Student: The target is the ATP synthase epsilon chain from Lactobacillales.

Target sequence: MADNSNTLTVNIVTPDGLVYDHHATMVIVRSVDGDLGIMANHEPIVTPLQIGEVHVRRIDNPGHEDLIAVNGGFMEVSDNVASIVADSAERERDIDLSRAQAARDRAEKEIQAAQSQHDSDELQRAQIALQRAINRINVKNGR

Starting binder: SEREEIAEELVRYLRVFPPRIKDMDEEAFEKLLKIFRRFEKVLPGFRPFEEALENFEEAYRRR

Folding the sequences together gives this model.
Amino acid sequence: MADNSNTLTVNIVTPDGLVYDHHATMVIVRSVDGDLGIMANHEPIVTPLQIGEVHVRRIDNPGHEDLIAVNGGFMEVSDNVASIVADSAERERDIDLSRAQAARDRAEKEIQAAQSQHDSDELQRAQIALQRAINRINVKNGR
Amino acid sequence: SEREEIAEELVRYLRVFPPRIKDMDEEAFEKLLKIFRRFEKVLPGFRPFEEALENFEEAYRRR
């Protein structure tokens, strides 16, 4: 039986399919309790994730981190596998900045409309849409 | 509990998936199913999640 204590597999899926599947030395996620770094042989955990960046340090590309915009979801870790299920997720290279900026602008207008109509359900949905758009912009710009 | 809240949200995610099954190829489906079964292993005995996962798999196999 192979015993590779420095190898973690990172998987990210959304309702649209598989977004990420690579071997890594570390993955950093934004958990609801703060940033969480996972390496091989981490204790088993299940945790909700905030809208935020996921950073992956790949085994096959040392000195480089992949960046993924993850827009809410959950992570499970066990047996050197970290699996993320997210509402939506995009790797930095797949993000269209213009589309993300348009989504931000649309969400801002929807917030204003929901506020003027006193529609609290629509306001909450628009605020989440804004957070997701900003997350994509930040990942694309490296911050 | 926190585990119950996580399981309830995973059920919500699985209910979103059936409308998207028509665009999903078998490789993507199998990988997605494998990941949800990992979550199922760490949330044993939560019947609504187990049922939602069965329904998700059945809906894919019947389309």
């Amino acid at each position: 039986m192979a015993d590779n204590s420095n190898t973690l597999t990172v998987n990210i899926v959304t309702p649209d399919g598989l977004v990420y599947d690579h071997h890594a030395t570390m993955v950093i996620v934004r958990s609801v309790d703060g940033d969480l770094g996972i390496m091989a042989n981490h204790e088993p955990i299940v945790t909700p994730l905030q809208i935020g960046e996921v950073h992956v340090r790949r085994i096959d590309n040392p000195g480089h981190e992949d960046l993924i915009a993850v827009n809410g979801g959950f992570m499970e870790v066990s047996d050197n596998v970290a699996s993320i299920v997210a509402d939506s997720a995009e790797r930095e290279r797949d993000i269209d900045l213009s589309r993300a900026q348009a989504a931000r602008d649309r969400a801002e207008k929807e917030i204003q409309a929901a506020q003027s109509q006193h529609d609290s359900d629509e306001l909450q949905r628009a605020q989440i849409a804004l957070q997701r758009a900003i997350n994509r912009i930040n990942v694309k710009n490296g911050r | 509990s926190e585990r119950e809240e996580i399981a309830e949200e995973l059920v919500r995610y699985l209910r979103v998936f059936p409308p998207r099954i028509k665009d999903m190829d078998e490789e993507a489906f199998e990988k997605l199913l494998k990941i949800f079964r990992r979550f199922e292993k760490v949330l044993p005995g939560f019947r609504p999640f187990e049922e939602a996962l069965e329904n998700f798999e059945e809906a894919y196999r019947r389309r």

Tutor: All the structures and binding outcomes we discuss are computed predictions, not measurements.

Student: What happens with E9Q, A28V and F39I?

Tutor: Together they are predicted to strengthen binding, giving our working design. In the binder's first helix, Gln9 touches target Phe74 as glutamate did. In its second, Val28 gains a contact with target Gly17, while Ile39 keeps target Glu76 and trades Phe74, Met75 and Val85 for Val46. No single change can take the credit.

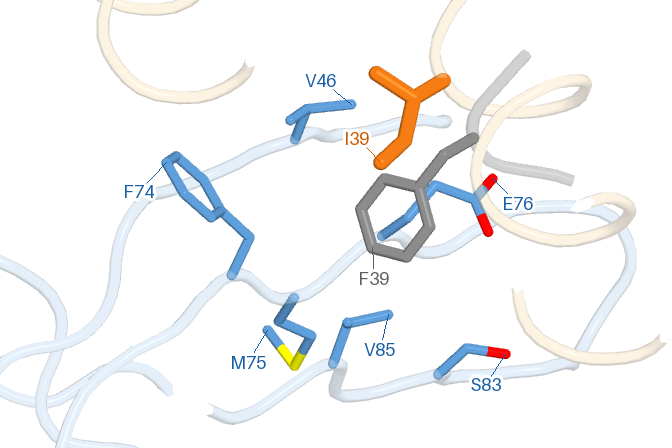
F39I, with the old side chain gray, the new one orange, and target residues including Val46, Phe74 and Glu76 blue. Dashes in these pictures mark polar contacts in a single prediction; some don't hold up in repeat predictions, and the text doesn't count them.

Student: And I39M on top of that?

Tutor: It is predicted to bind far better and becomes the working design. Met39 keeps target Val46 and Glu76 and also reaches Phe74, while binder Val42 gains target Pro44 and Ile45. A flexible, unbranched hydrophobic chain probably fits against these strands more easily than branched isoleucine.

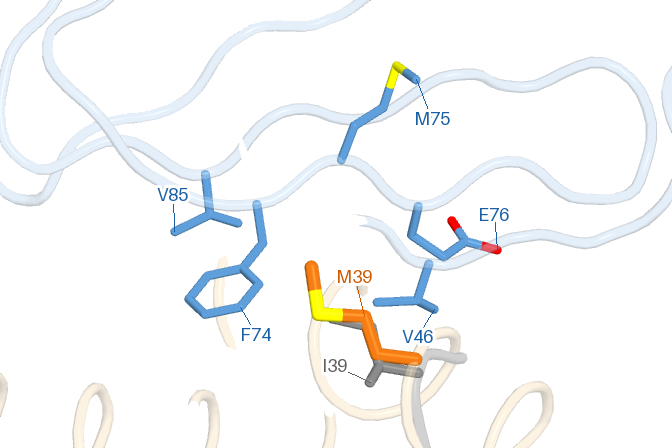
I39M beside target Val46, Phe74 and Glu76.

Student: What about E2H with I35L?

Tutor: The pair is computed to be highly unfavorable. Binder Glu2 sat near the like charge of target Asp33, and binder Ile35 lay against target Val13, Ser83 and Val85. Leucine's different branching may suit that surface poorly, but this design has no reliable placement on the target, so the cause stays uncertain.

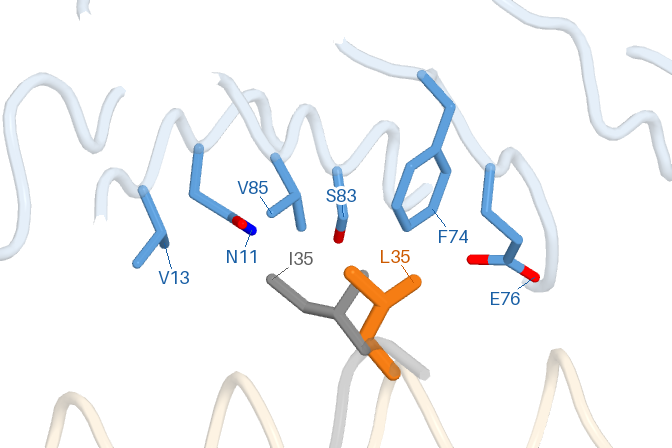
I35L among target Val13, Ser83 and Val85.

Student: How do Y13E, L32F and R38Y fare?

Tutor: They are predicted to weaken binding greatly, and the new contacts cannot be trusted. Binder Tyr13 covered target Phe74 and Val85, binder Leu32 met target Val13 and Val85, and binder Arg38 formed a salt bridge with target Glu76. Charge on a hydrophobic patch, crowding and a missing salt bridge could each contribute.

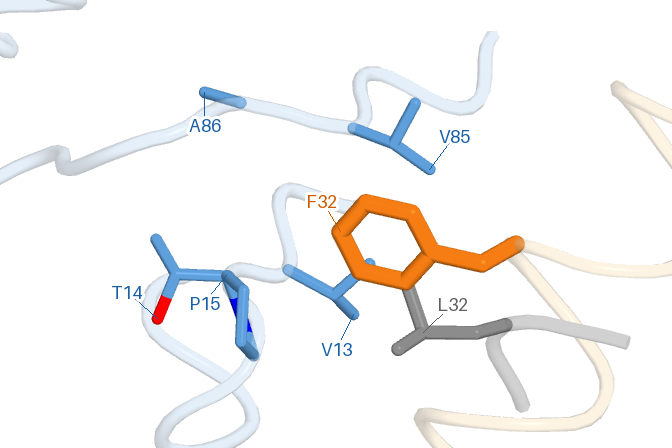
L32F near target Val13, Pro15 and Val85.

Student: Suppose the changes are I6T, Y13F and R20V.

Tutor: That design is predicted to bind worse. Binder Thr6 keeps target Val46 but loses Pro48. Binder Phe13 stays on target Phe74 and Val85, without tyrosine's hydrogen bond to the Asp87 backbone. Binder Val20 still touches target Pro15 but gives up arginine's salt bridges to Asp16 and Asp87, a plausible cost beside these acidic loops.

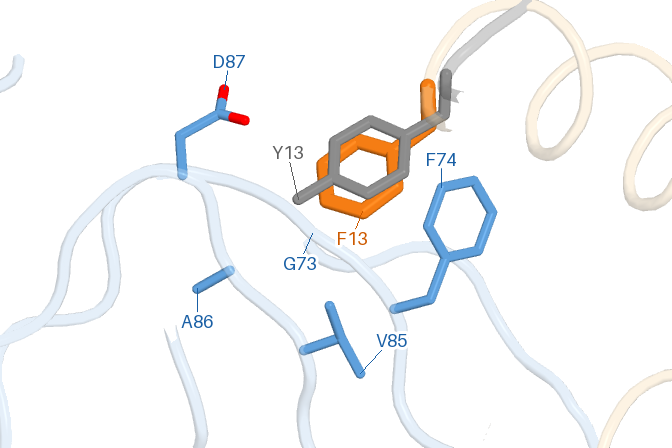
Y13F with target Gly73, Phe74, Val85 and Ala86.

Student: What do I6V and L10E do?

Tutor: They are predicted to be severely damaging, leaving the binder's position unresolved. In the first helix, Ile6 rested on target Val46 and Pro48, and Leu10 on target Phe74. Burying a carboxylate against that ring is probably costly, though the shorter valine may matter too.

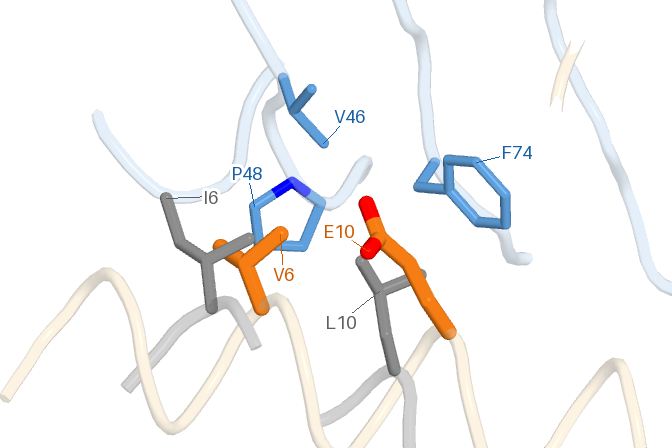
I6V and L10E beside target Val46, Pro48 and Phe74.

Student: And V42I alone?

Tutor: It is predicted to be tolerated, with binding about the same, so the working design keeps valine. Binder Ile42 retains target Pro44, Ile45 and Val46 and adds Glu76. There seems to be room for the extra carbon, but little reward for it.

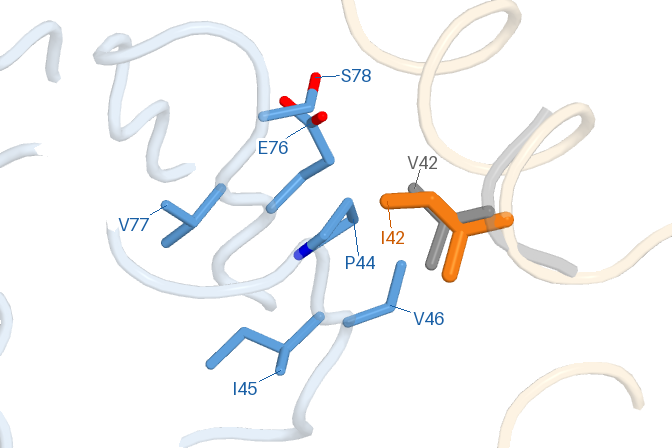
V42I against target Pro44, Ile45, Val46 and Glu76.

Student: What if V42I comes with Q9S and I35R?

Tutor: Predicted binding is then much weaker. Binder Ser9 still meets target Phe74. Binder Arg35 hydrogen-bonds to target Asn11 and keeps Ser83 and Val85, but loses Val13. Since V42I alone is neutral, suspicion falls on the other changes, especially a charge where isoleucine covered hydrophobic strand residues.

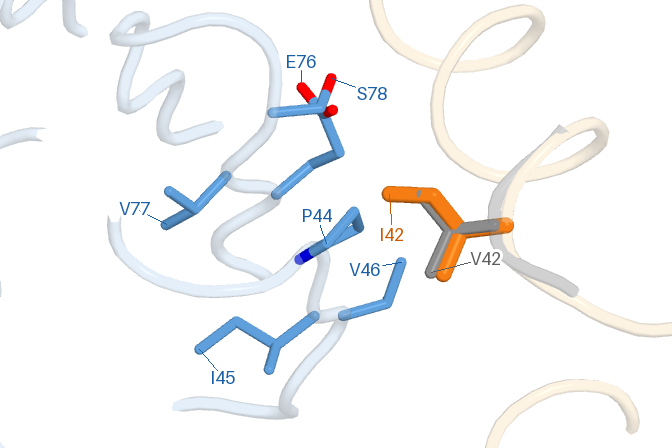
V42I with target Pro44, Ile45, Val46 and Glu76 around it.

Student: How about F17V, R20M and M24F?

Tutor: This set is computed to be unfavorable. All three original binder residues touched target Pro15. Of their replacements only Met20 does so steadily, and it cannot form salt bridges with target Asp16 and Asp87. A looser hold on these loops may explain the result.

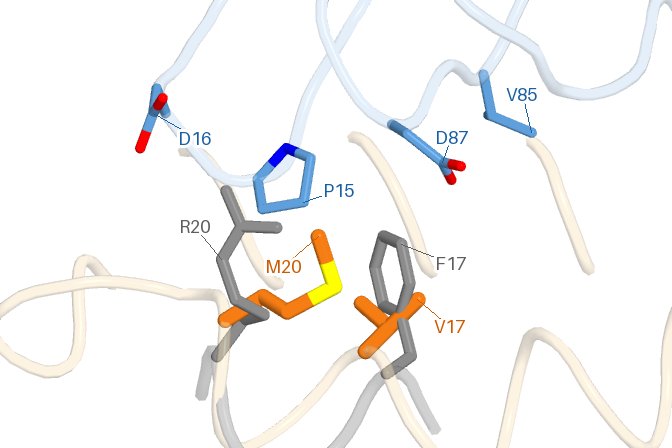
R20M and F17V near target Pro15, Asp16 and Asp87.

Student: What comes of Y13N and F36I?

Tutor: The design is predicted to bind far worse, with no dependable arrangement of the complex. Binder Phe36 only grazed target Val85, whereas binder Tyr13 sat on target Phe74 and Val85. Small, polar asparagine probably cannot replace that ring, although F36I might also disturb the binder's own core.

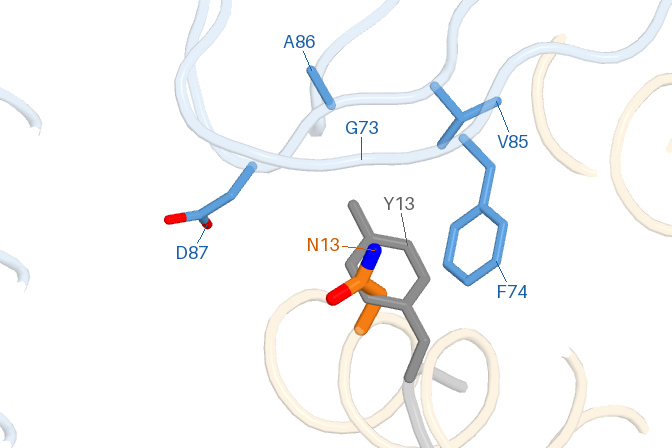
Y13N beside target Phe74, Val85 and Asp87.

Student: And R3E, V28A and M39F?

Tutor: These are predicted to be very damaging, and where the binder sits becomes unclear. Binder Arg3 had no lasting target contact, but binder Val28 touched target Pro15 and Gly17, which alanine may not reach. Restoring phenylalanine at binder position 39 also removes the methionine favored earlier.

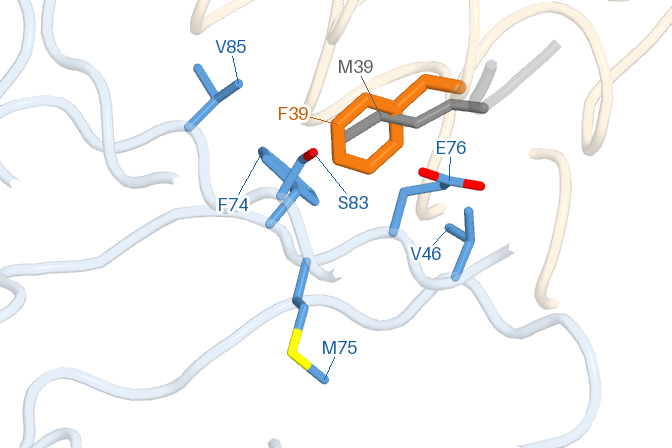
M39F among target Val46, Phe74 and Glu76.

Student: What about L10P, Y13H and L32E?

Tutor: They are computed to be strongly unfavorable. The model settles on no convincing complex, so we can only reason from the old contacts with target Phe74, Val85 and Val13. Proline may distort the binder's first helix, while histidine and glutamate bring polarity to a hydrophobic surface.

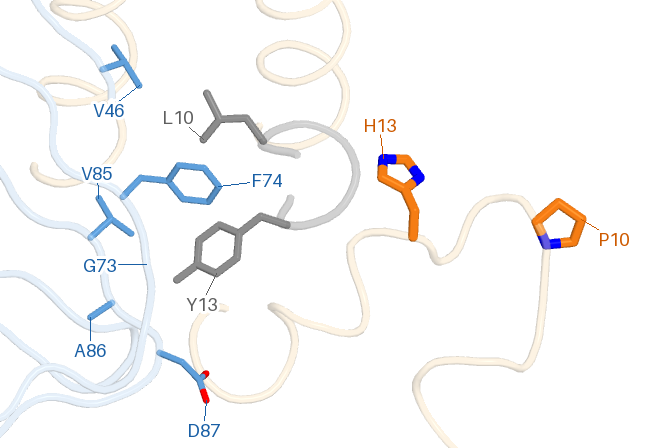
Y13H and L10P laid onto the earlier design's pose, near target Val46, Phe74 and Val85.

Student: How does Y13L with M39V compare?

Tutor: It is predicted to weaken binding sharply. Binder Leu13 still touches target Phe74 and Val85, though the hydrogen bond to Asp87 goes, and binder Val39 keeps methionine's partners. Elsewhere, binder Gln9 leaves target Phe74 and binder Ile35 leaves target Val13. The contacts hardly explain so large a drop; perhaps smaller side chains fill the space less well.

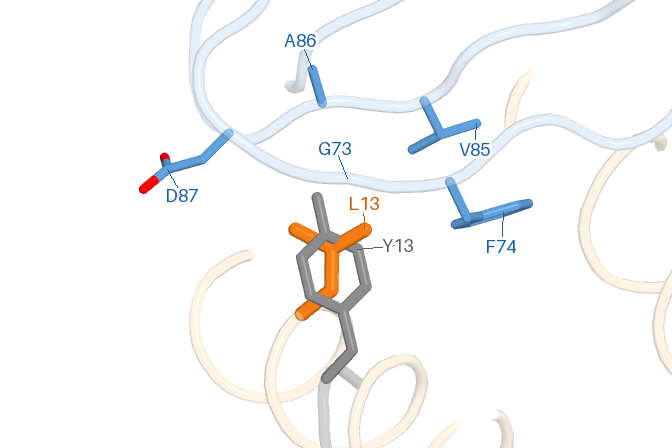
Y13L against target Phe74, Val85 and Asp87.

Student: What does L43W do by itself?

Tutor: The computed effect is highly unfavorable. In the loop after the binder's second helix, Trp43 touches target Val46 as leucine did, but neighboring Val42 loses target Pro44 and Ile45. The bulky ring may push the helix end away.

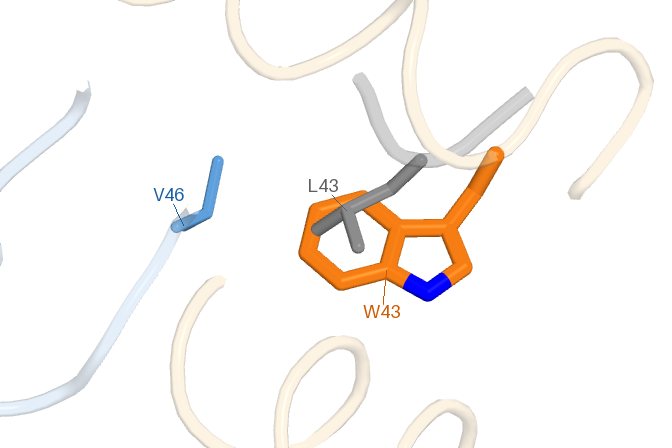
L43W next to target Val46.

Student: And I6P?

Tutor: It is predicted to weaken binding. Binder Ile6 leaned on target Val46 and Pro48, whereas proline only brushes them and Phe74. Proline has less reach and lacks the backbone hydrogen that helices use for bonding, so both packing and helix shape may suffer.

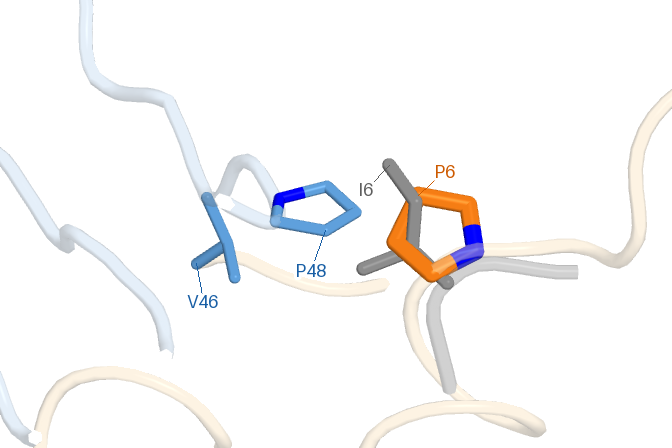
I6P near target Val46 and Pro48.

Student: What follows from L10F, Y13V and L43D?

Tutor: That design is predicted to bind much worse. Binder Phe10 only skims target Phe74, binder Val13 keeps target Val85 but loses Phe74 and Asp87, and binder Asp43 comes away from target Val46. New contacts from the start of the first helix to target Thr47 and Pro48 apparently cannot make up for the thinner hydrophobic cover.

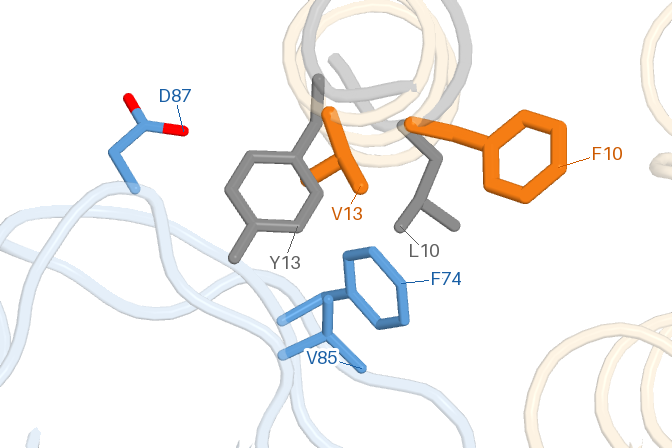
Y13V and L10F by target Phe74, Val85 and Asp87, with the old binder laid onto the new pose.

Student: How about I6V with R38Y?

Tutor: The pair is predicted to be very damaging, with no trustworthy binding geometry. Binder Arg38 lay against target Glu76 and Val81, and tyrosine cannot replace its salt bridge to Glu76. Binder Val6 may also reach target Pro48 less well. Both changes appear in earlier unfavorable designs, but never alone, so neither can be singled out.

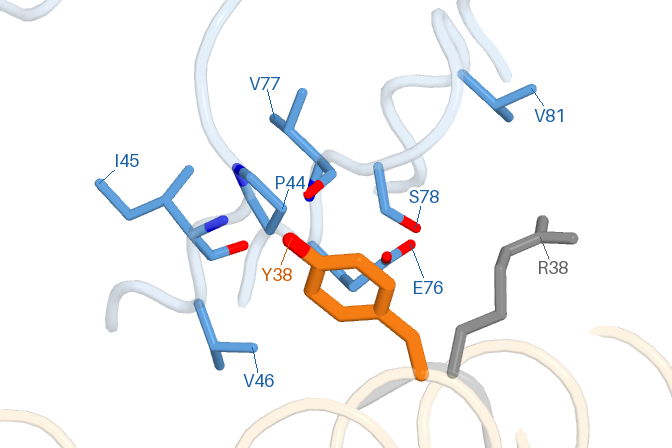
R38Y laid onto the earlier design's pose, near target Glu76, Ser78 and Val81.

Student: What happens with Y13F and F17M?

Tutor: They are predicted to be advantageous, and both enter the working design. Binder Phe13 loses tyrosine's hydrogen bond but lies across target Phe74, Val85, Ala86 and Asp87. Binder Met17 keeps target Pro15, and binder Arg20 now hydrogen-bonds to the target's Asp87 backbone. Either change could supply the gain. The hydroxyl seems dispensable, suggesting that the earlier Y13F design suffers from I6T or R20V.

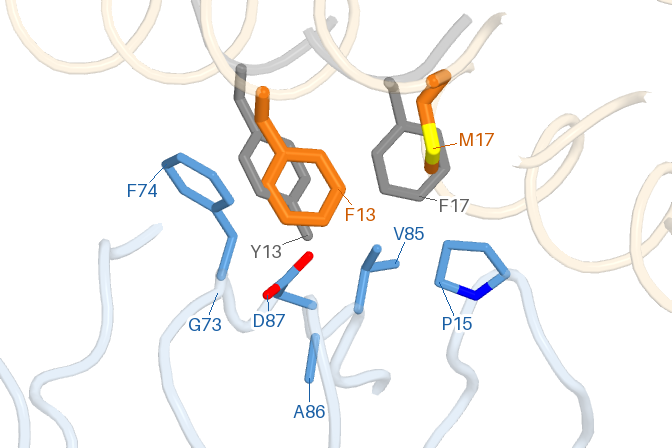
Y13F and F17M with target Pro15, Phe74, Val85 and Asp87.

Student: And M39R?

Tutor: It is predicted to weaken binding drastically, so methionine stays. The binder can no longer be placed with confidence. Although target Glu76 might seem a partner for arginine, binder Met39 also lay against target Val46 and Phe74, where a charged group is probably hard to bury.

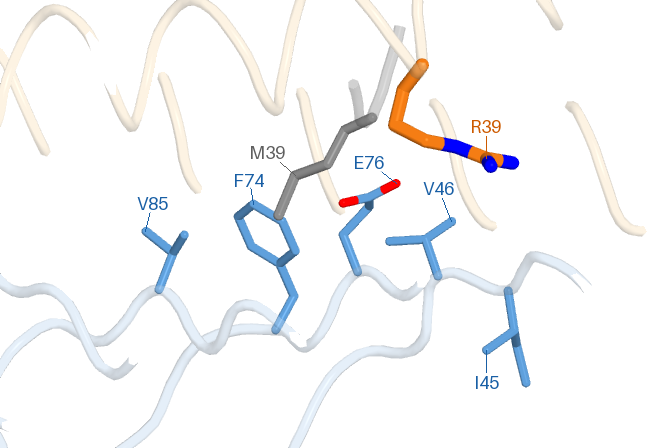
M39R among target Val46, Phe74 and Glu76.

Student: Which design comes out best overall?

Tutor: The one carrying E9Q, Y13F, F17M, A28V and F39M relative to the start. It is predicted to bind far better than the starting binder, with a confidently modelled interface.

Final binder: SEREEIAEQLVRFLRVMPPRIKDMDEEVFEKLLKIFRRMEKVLPGFRPFEEALENFEEAYRRR

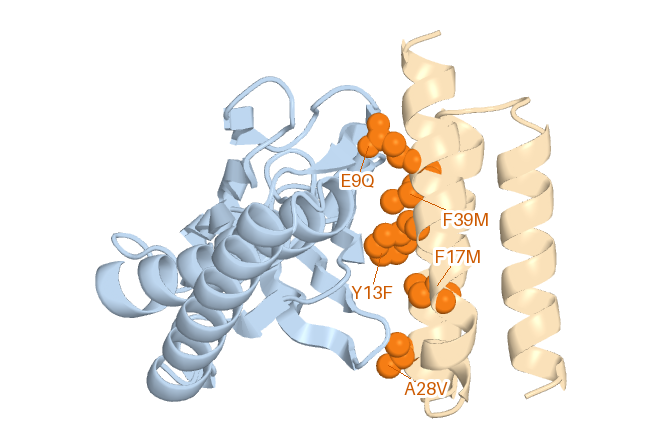
The whole final complex, with the target pale blue, the binder pale orange, and side chains that differ from the start as orange spheres.

Student: So what does this target want from a binder?

Tutor: The predictions favor well-fitted hydrophobic cover over the target's strands, around Val13, Val46, Phe74 and Val85. The clearest preference is at binder position 39, where methionine far outperforms isoleucine and arginine. Single changes also favor the binder's Ile6 over proline and Leu43 over tryptophan, while its position 42 accepts valine or isoleucine.

The rest comes from combined changes and is less certain. The predictions favor a phenyl ring at binder position 13, supported by Leu10, Leu32 and Ile35, with binder Met17 and Val28 against the target's Pro15 loop. At the edges, they favor binder Arg20 facing target Asp16 and Asp87, and binder Arg38 facing target Glu76. They argue against removing those arginines, putting proline in the first helix, or placing small or charged side chains in the hydrophobic center.